Mutating an antibody Fv against galactosyldiacylglycerol synthase

The target was galactosyldiacylglycerol synthase from the Terrabacteria group, possibly a single domain of it.

Target sequence: MVQLFDAASGASLGSISEEQLQFMLDQLEEEAAGDQDYYVNRATLEYFAEQGADPALLELLRRALGEREEMDLRWSR

Starting Fv, with each chain numbered sequentially: VH: QVQLQQPGTELVNPGASLKMSCKTSGYSFSFGMMHWVKQTPGQGLEWIGAINVFDGDTSYSQKFKGKATLTTDTSSSTAYMQLSSLTSEDSAVYYCARPFKINKDYWGQGTSVTVSS VL: QIVLTQSPSSLAVSVGEKVTLSCKSSQSLYSSKLGQNLLAWYQQKSGRSPKLLLHWASTRASGVPDRFTGSGSGTDFTLTISSVKAEDLAVYYCQQYLNKIYTFGGGTKLEIK

Here is the predicted structure of the unmutated complex.
């Protein structure tokens, strides 16, 4: 399992599978380079939905974003 | 490694239906999109449609509505396309494709369908 | 549905020459939500499945040589091969993925002298 964090606050957002992480990284065009923050916004989540993202991943990300327009994510194993 | 396995050839009679498979391996077949593409010699690539593996929601090209039906079976990690009322115009190579990410996608090797005339 | 028109339909060039392929869309492919043009380029060699070259109009897919570059926005897009190699013999397709309904262009056949 992979743990997600809000990069700004350090808050835990919950855990995701390796496959859910890989899906997200693939859509963001991030090369695995260690401790970089991963930017997402409302449009990013809509794009994930259009690309068939796991509903559990989408629910977690939407809840984490809440009323905000954008957030930075960090993950660790 | 991610693989999409399709039967190599299908020979079918005019007027019949054909259900072809795309068996996936090397990843979890529980979410994502599966796309289907037709290629006729001299006509290039035509997008048929896509299916959301999780909820079965489908999108079709207008040309293929009523011709193609997309389904999945998660227990066997397999996507299916059924073509109905086959004619010689349906003779083509049919690909399944899985965009795992936008800058890297996976394609089956294609099923060559021949509708005997 | 969005129509993609590719030109030329075919061309033949010598190794080392620069090649420019055009793809024109019947409507804008720019997504203001993503800040990107939702256009991809594919290469298909004879007897093979298509291979992704570029997405978001100009971003090279993993493992694609830097001699392949994409440009353009909105409705007009270009694939450029800066110095053609013999292995670049293929048909090149553009494809749009704006919204849930995808389409391909008719393709451009590149031949090597």
């Amino acid at each position: 399992m992979v743990q997600l964090f809000d990069a700004a606050s350090g808050a835990s957002l919950g855990s995701i599978s390796e496959e859910q992480l890989q899906f997200m990284l693939d859509q963001l065009e991030e090369e695995a380079a260690g401790d970089q923050d991963y930017y997402v916004n409302r449009a990013t989540l809509e794009y994930f939905a259009e690309q068939g993202a796991d509903p559990a991943l989408l629910e977690l990300l939407r809840r984490a974003l809440g009323e905000r327009e954008e957030m930075d994510l960090r993950w660790s194993r | 490694q991610v693989q999409l396995q399709q039967p190599g050839t299908e020979l079918v009679n005019p007027g019949a239906s054909l259900k072809m498979s795309c068996k996936t391996s090397g990843y979890s077949f529980s979410f994502g999109m599966m796309h289907w593409v037709k290629q006729t010699p001299g006509q290039g690539l035509e997008w048929i449609g896509a299916i959301n593996v999780f909820d079965g929601d489908t999108s079709y090209s207008q040309k293929f509505k009523g011709k193609a039906t997309l389904t999945t079976d998660t227990s066997s990690s397999t996507a299916y396309m059924q073509l109905s009322s086959l004619t010689s115009e349906d003779s083509a190579v049919y690909y399944c494709a899985r965009p795992f990410k936008i800058n890297k996608d996976y394609w089956g090797q294609g099923t060559s369908v021949t509708v005997s005339s | 549905q969005i129509v993609l028109t590719q030109s030329p339909s075919s061309l033949a060039v010598s190794v080392g020459e620069k090649v420019t392929l055009s793809c024109k869309s019947s409507q804008s492919l720019y997504s203001s939500k993503l800040g990107q043009n939702l256009l991809a380029w594919y290469q298909q060699k004879s007897g093979r499945s298509p291979k992704l070259l570029l997405h978001w109009a100009s971003t090279r897919a993993s493992g694609v040589p830097d001699r392949f570059t994409g440009s353009g926005s909105g409705t007009d897009f270009t694939l450029t091969i800066s110095s053609v190699k013999a292995e670049d013999l293929a048909v090149y397709y553009c494809q749009q993925y704006l919204n849930k309904i995808y389409t391909f262009g008719g393709g451009t056949k590149l031949e090597i002298k």

All structures here were predicted, and every effect on binding was computed from them rather than measured.

Trial 1. Heavy-chain N52H and light-chain L34Q, in CDR-H2 and CDR-L1, were together expected to hurt binding relative to the starting design. One put an imidazole ring in place of a small amide, and the other made a hydrophobic side chain polar. Neither the starting design nor the variant had a reliable predicted placement on the target, so no contacts could explain the difference. The starting design remained the running best.

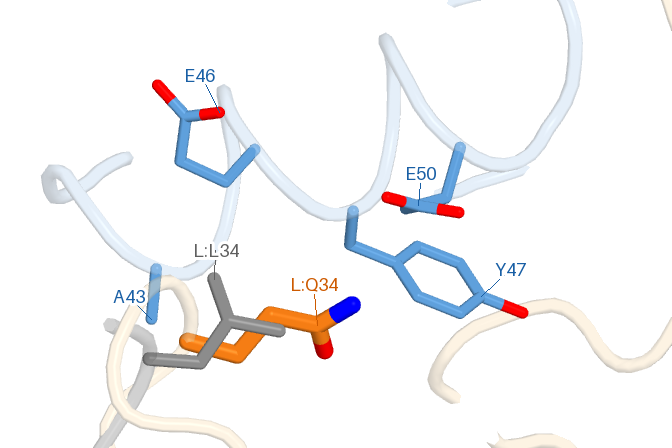
Light-chain L34Q near target A43, E46, Y47 and E50, with the old binder laid onto the new pose, the old side chain in gray, the new one in orange and target residues in blue. Only one of the repeated predictions is pictured each time, with dashes for its possible hydrogen bonds; only those that persist from model to model count as bonds in the text.

Trial 2. Heavy-chain G32Q in CDR-H1, paired with light-chain Y102H in CDR-L3, was expected to hurt. Glutamine added a side chain where there had been none, while histidine offered a smaller ring than tyrosine. The Fv still found no convincing position on the target, which left the cause unclear, and both mutations were dropped.

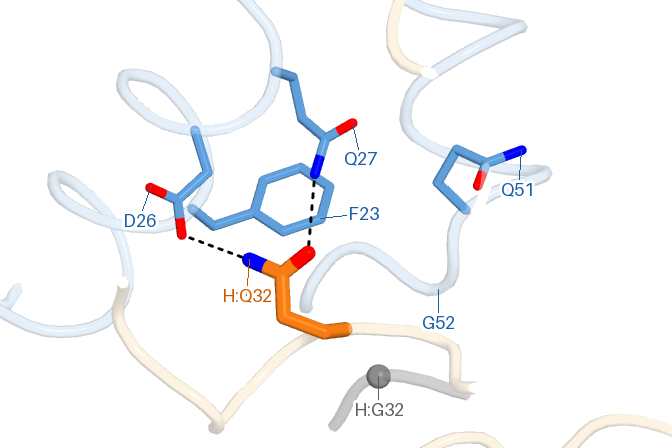
Heavy-chain G32Q with target F23, D26, Q27, Q51 and G52.

Trial 3. Heavy-chain K101Y, in CDR-H3, was expected to help. With tyrosine in place of lysine, the Fv took up a credible pose for the first time, although Y101 itself only grazed D26 on a target helix. So light a contact did not explain the gain; the ring may have helped the loop settle into a suitable shape. The target is rich in acidic residues, yet giving up this positive charge was favorable, a warning against designing by net charge alone. K101Y was carried forward.

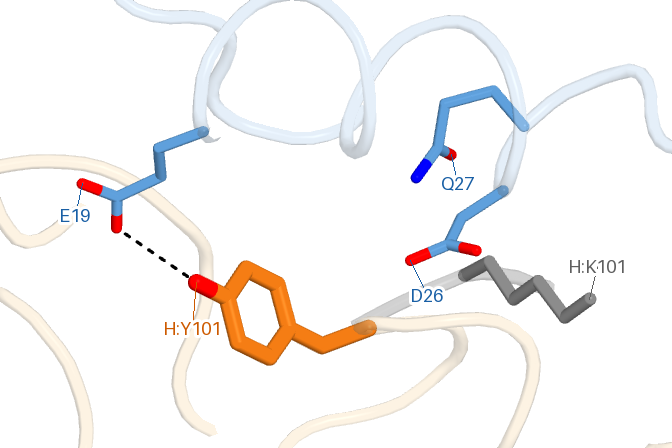
Heavy-chain K101Y with target E19, D26 and Q27.

Trial 4. Made on the new running best, heavy-chain N103F was expected to hurt. N103, also in CDR-H3, had formed a backbone hydrogen bond to target D26, and with phenylalanine the complex could no longer be modelled with confidence. A backbone bond can in principle survive a change of side chain, so the larger ring may have been hard to accommodate among the neighbors it had in this design. The mutation was set aside.

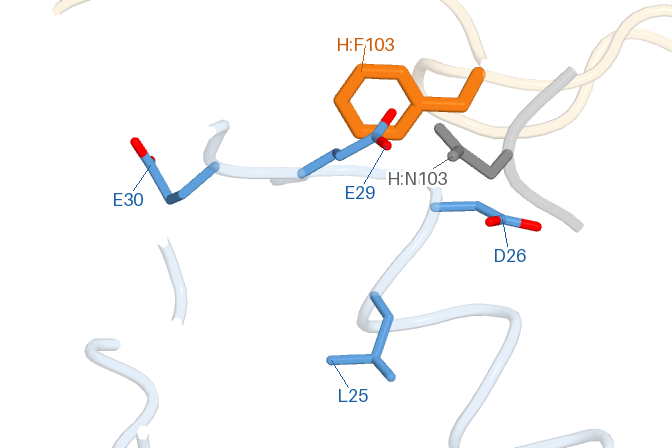
Heavy-chain N103F near target L25, D26, E29 and E30, with the variant laid onto the earlier design's pose.

Trial 5. Heavy-chain G32L/I102L was expected to hurt a great deal. G32 had made a backbone-to-backbone hydrogen bond with G52 in a target loop, while I102 in CDR-H3 had rested against target Q22 and made a backbone hydrogen bond to D26. The variant had no dependable pose. Adding leucine where two backbones met was a more drastic change than exchanging isoleucine for its isomer, but this trial could not separate them. Neither was kept.

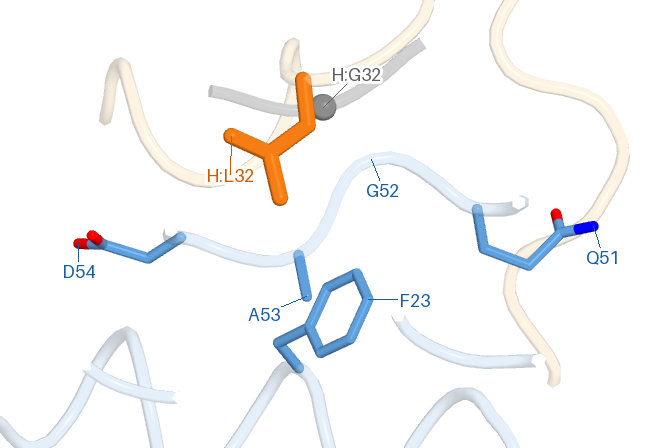
Heavy-chain G32L near target F23, Q51, G52, A53 and D54, with the variant laid onto the earlier design's pose.

Trial 6. Heavy-chain F100I/I102L, both in CDR-H3, was expected to help. F100 had made a backbone hydrogen bond to target Q27, whereas the smaller, branched I100 packed against D26. L102 preserved both isoleucine contacts, with Q22 and D26. Elsewhere, light-chain Q36 gained a hydrogen bond to target E29, and light-chain W56 lost its packing against target L28. The pair may have seated the loop better along the helix, though neither mutation could be credited alone. Since leucine was acceptable at 102 here, G32L became the likelier cause of the previous result. Both mutations joined the running best.

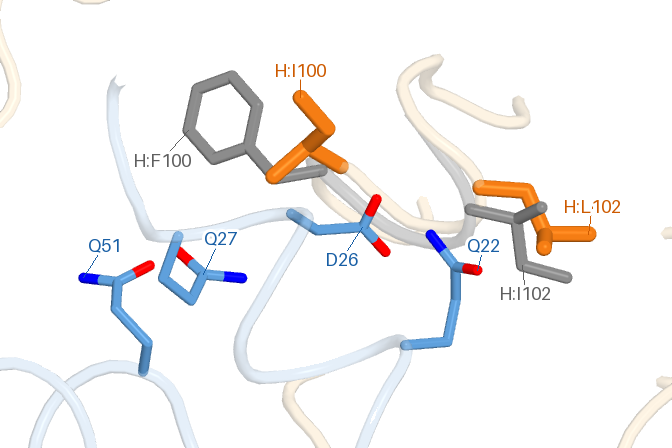
Heavy-chain F100I/I102L with target Q22, D26, Q27 and Q51.

Trial 7. Combining heavy-chain Y101M with light-chain L34F was expected to hurt considerably. Y101 had brushed target Q22 and D26, while M101 only skimmed Q27. Light-chain L34 had lain against A43 and Y47 on a second target helix, and F34 extended that contact to E46 and E50. The whole pose moved. Light-chain K33 gained packing against target E46 and a salt bridge with E50, and heavy-chain L102 now met target Y47. In exchange, L102 lost its hold on Q22 and D26, and heavy-chain F31 left target A53. The new contacts apparently could not make up for those lost, and the running best stood.

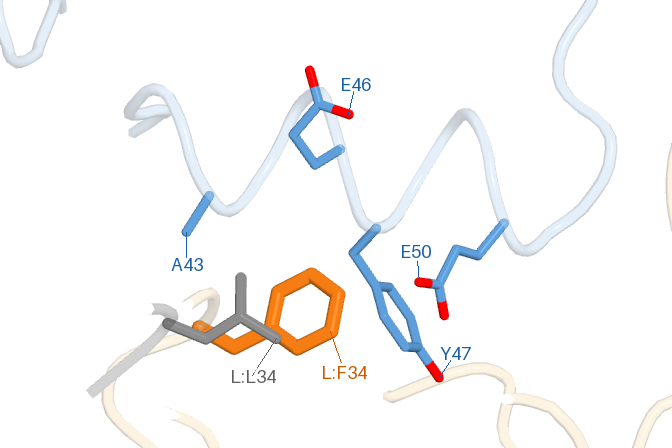
Light-chain L34F with target A43, E46, Y47 and E50, with the old binder laid onto the new pose.

Trial 8. Heavy-chain G32Y was expected to hurt badly. The glycine had hydrogen-bonded to the backbone of target G52, and with tyrosine there was no longer a trustworthy pose. Because this mutation came alone, it showed that a change at position 32 was enough to upset the modelled complex. An aromatic ring probably had no room where the two main chains approached so closely. G32 was retained.

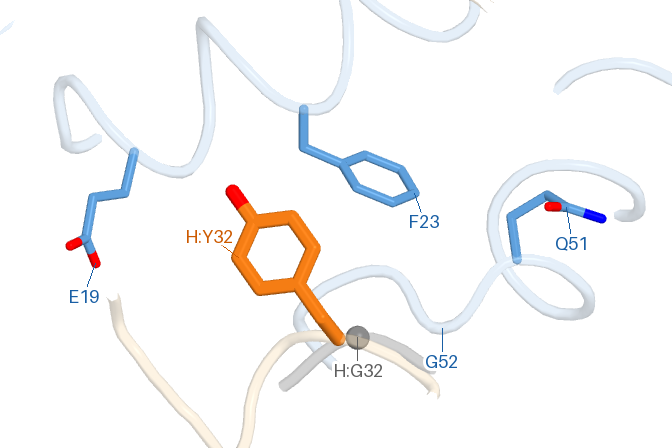
Heavy-chain G32Y near target E19, F23, Q51 and G52, with the variant laid onto the earlier design's pose.

Trial 9. Heavy-chain F31E, the neighboring position in CDR-H1, was expected to hurt severely. The phenylalanine had nestled against target E19 and F23 on the helix and A53 and D54 in the loop, spanning two parts of the surface. The glutamate variant could not be placed reliably. It likely suffered twice, by removing a ring suited to nonpolar F23 and A53 and by bringing a negative charge near E19 and D54. F31 stayed.

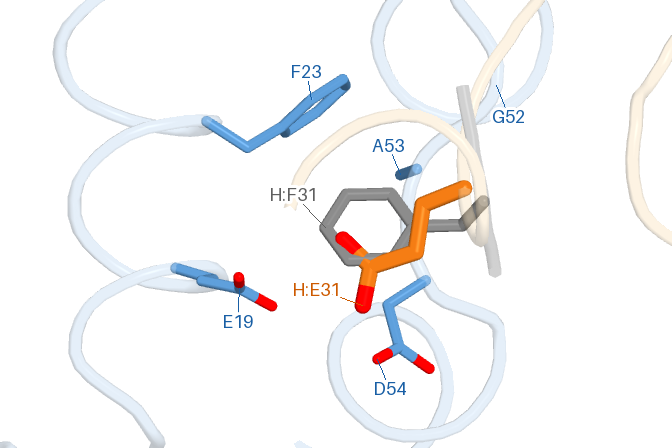
Heavy-chain F31E near target E19, F23, G52, A53 and D54, with the variant laid onto the earlier design's pose.

Trial 10. Heavy-chain N103F together with light-chain L38P was expected to help greatly. F103 kept the backbone hydrogen bond that N103 had made to target D26 and added broad packing against L25, D26 and the loop residues E29, E30 and E31. Acidic side chains have nonpolar stems, which can support an aromatic ring. In CDR-L1, L38 had packed against target Y47, but P38 made no lasting contact. Light-chain W56 regained target L28 and light-chain T59 met E30, while the bond from light-chain Q36 to E29 disappeared. N103F alone had been unfavorable in trial 4, so its effect seemed to depend on context: P38, the earlier F100I/I102L, or both may have let the ring fit. The two mutations were carried forward.

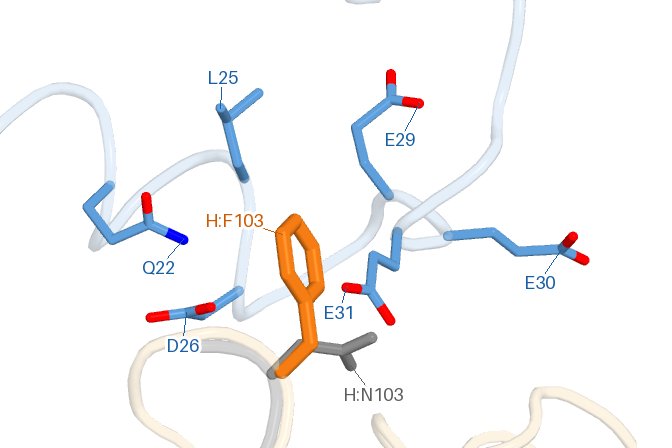
Heavy-chain N103F with target Q22, L25, D26, E29, E30 and E31.

Trial 11. Heavy-chain I100G with light-chain T59Q was expected to hurt substantially. I100 had packed against target D26, whereas glycine made only glancing contact with D26 and Q27. In CDR-L2, T59 had sat against target E30, but the longer glutamine scarcely reached E29, E30 and E31. Light-chain K33 also lost its backbone hydrogen bond to N41 on a target strand, and light-chain Y97 came away from target Y47. Two close contacts had become loose ones, and glycine may have made CDR-H3 more flexible as well. Both mutations were discarded.

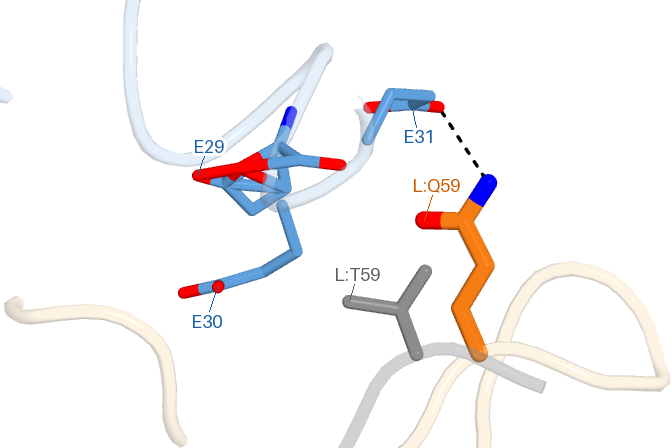
Light-chain T59Q with target E29, E30 and E31.

Trial 12. The pairing of heavy-chain M33N and light-chain Y97W was expected to hurt markedly. M33 in CDR-H1 had lain across target Q51 and G52, and Y97 in CDR-L3 had packed against target Y47. No reliable pose remained. Asparagine may have been too short and polar to replace methionine, or tryptophan too bulky beside Y47, but the trial could not tell which. The running best was unchanged.

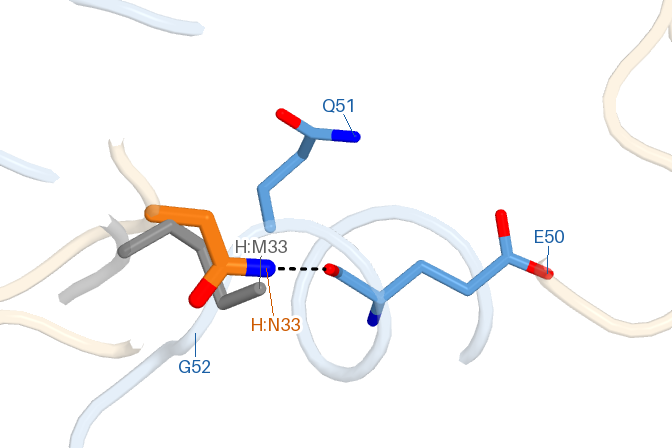
Heavy-chain M33N with target E50, Q51 and G52.

Trial 13. Heavy-chain G32S was expected to hurt, and by a wide margin. Even this small side chain left the Fv without a well-defined pose, where glycine had bonded to the backbone of target G52. Every variant carrying a replacement here, whether glutamine, leucine, tyrosine or serine, had fared worse. The site probably had no space for a side chain, or needed a backbone conformation that glycine adopts most easily. Glycine was kept.

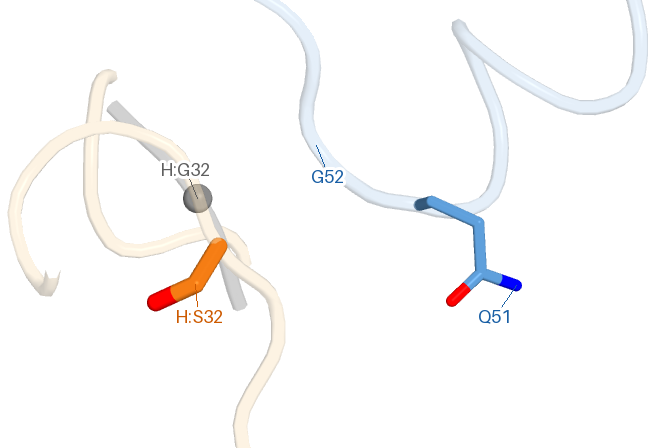
Heavy-chain G32S with target Q51 and G52.

Trial 14. On its own, light-chain L34H was expected to hurt heavily. Leucine had packed against target A43 and Y47, and the histidine variant had no convincing placement. A flat, polar ring was presumably a poor match for this small hydrophobic patch. Glutamine and phenylalanine at this position had also appeared in less favorable variants, though each came with a second mutation. A preference for a medium-sized aliphatic side chain would fit all three, and L34 remained.

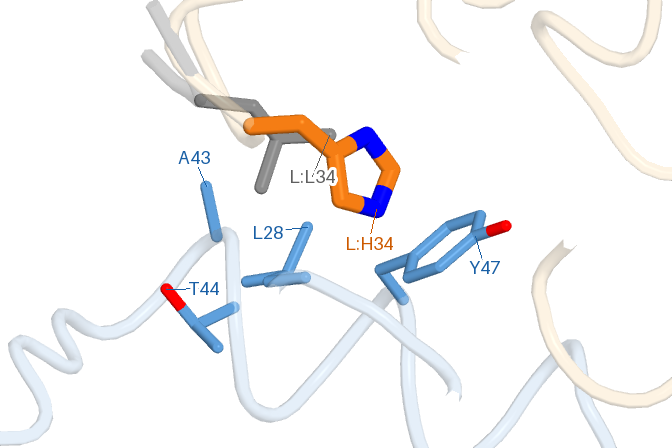
Light-chain L34H near target L28, A43, T44 and Y47, with the variant laid onto the earlier design's pose.

Trial 15. Heavy-chain I100F/F103N, which restored two starting residues, was expected to hurt sharply. Where I100 had packed against target D26, F100 only brushed D26, Q27 and Q51. N103 kept the backbone hydrogen bond to D26 but gave up all the packing F103 had made along L25, D26 and E29 to E31. Heavy-chain Y101 also lost its packing against target Q22. Light-chain P38 was still present, so it was not sufficient without I100 and F103, although their separate contributions remained unresolved. The reversions were not adopted.

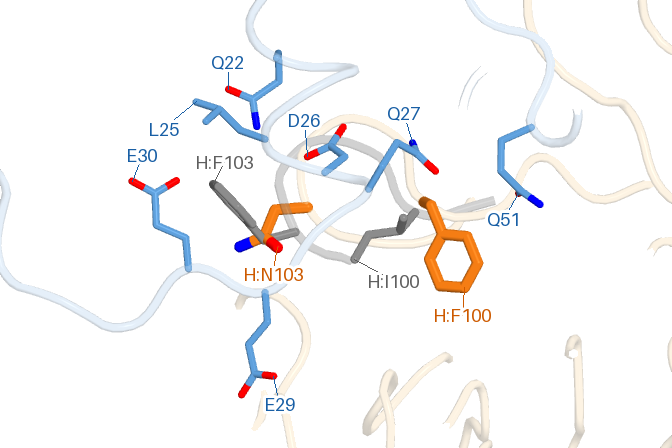
Heavy-chain I100F/F103N with target Q22, L25, D26, Q27, E29, E30 and Q51.

The best design overall came from trial 10 and carried heavy-chain F100I/K101Y/I102L/N103F and light-chain L38P. It had a confidently modelled interface and was predicted to bind far better than the starting design.

Final Fv: VH: QVQLQQPGTELVNPGASLKMSCKTSGYSFSFGMMHWVKQTPGQGLEWIGAINVFDGDTSYSQKFKGKATLTTDTSSSTAYMQLSSLTSEDSAVYYCARPIYLFKDYWGQGTSVTVSS VL: QIVLTQSPSSLAVSVGEKVTLSCKSSQSLYSSKLGQNPLAWYQQKSGRSPKLLLHWASTRASGVPDRFTGSGSGTDFTLTISSVKAEDLAVYYCQQYLNKIYTFGGGTKLEIK

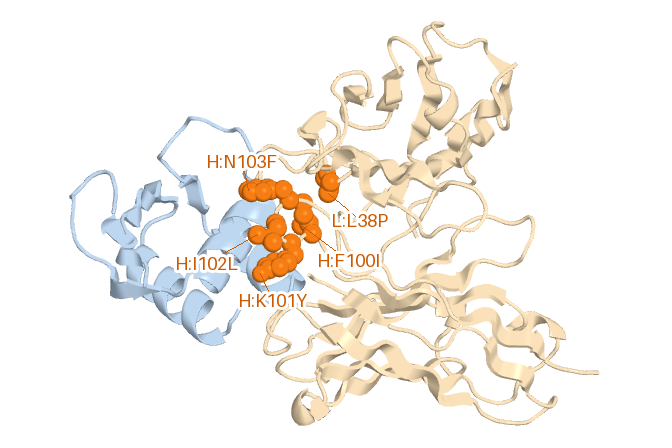
The whole final complex, with the target in pale blue, the binder in pale orange and the side chains that differ from the start as orange spheres.

For this target, the predictions favored a hydrophobic and aromatic CDR-H3 lying along the helix from Q22 to D26 and the acidic loop beyond it. In the heavy chain, that meant a branched aliphatic residue at 100, tyrosine rather than lysine at 101, leucine at 102 and phenylalanine at 103, with backbone hydrogen bonds from the last two to target D26. F103 was favored only alongside I100, L102 and light-chain P38. In CDR-H1, the models favored an aromatic ring at 31 against target F23 and A53, glycine at 32 against G52, and methionine at 33 over Q51. Heavy-chain F54 packed against target P55 but was never varied.

In the light chain, the favored arrangement gathered aliphatic L34 and aromatic W56 and Y97 around target Y47, with a compact T59 against E30. Hydrogen bonds from light-chain K33, W56, S62 and Y102 to target N41, Q27, E31 and Q51, respectively, completed the modelled interface, although none was tested in isolation. The predictions argued against any side chain at heavy-chain 32, an acidic residue at heavy-chain 31 and a polar residue at light-chain 34. They also disfavored variants that loosened the packing around target D26, even when a new salt bridge formed elsewhere.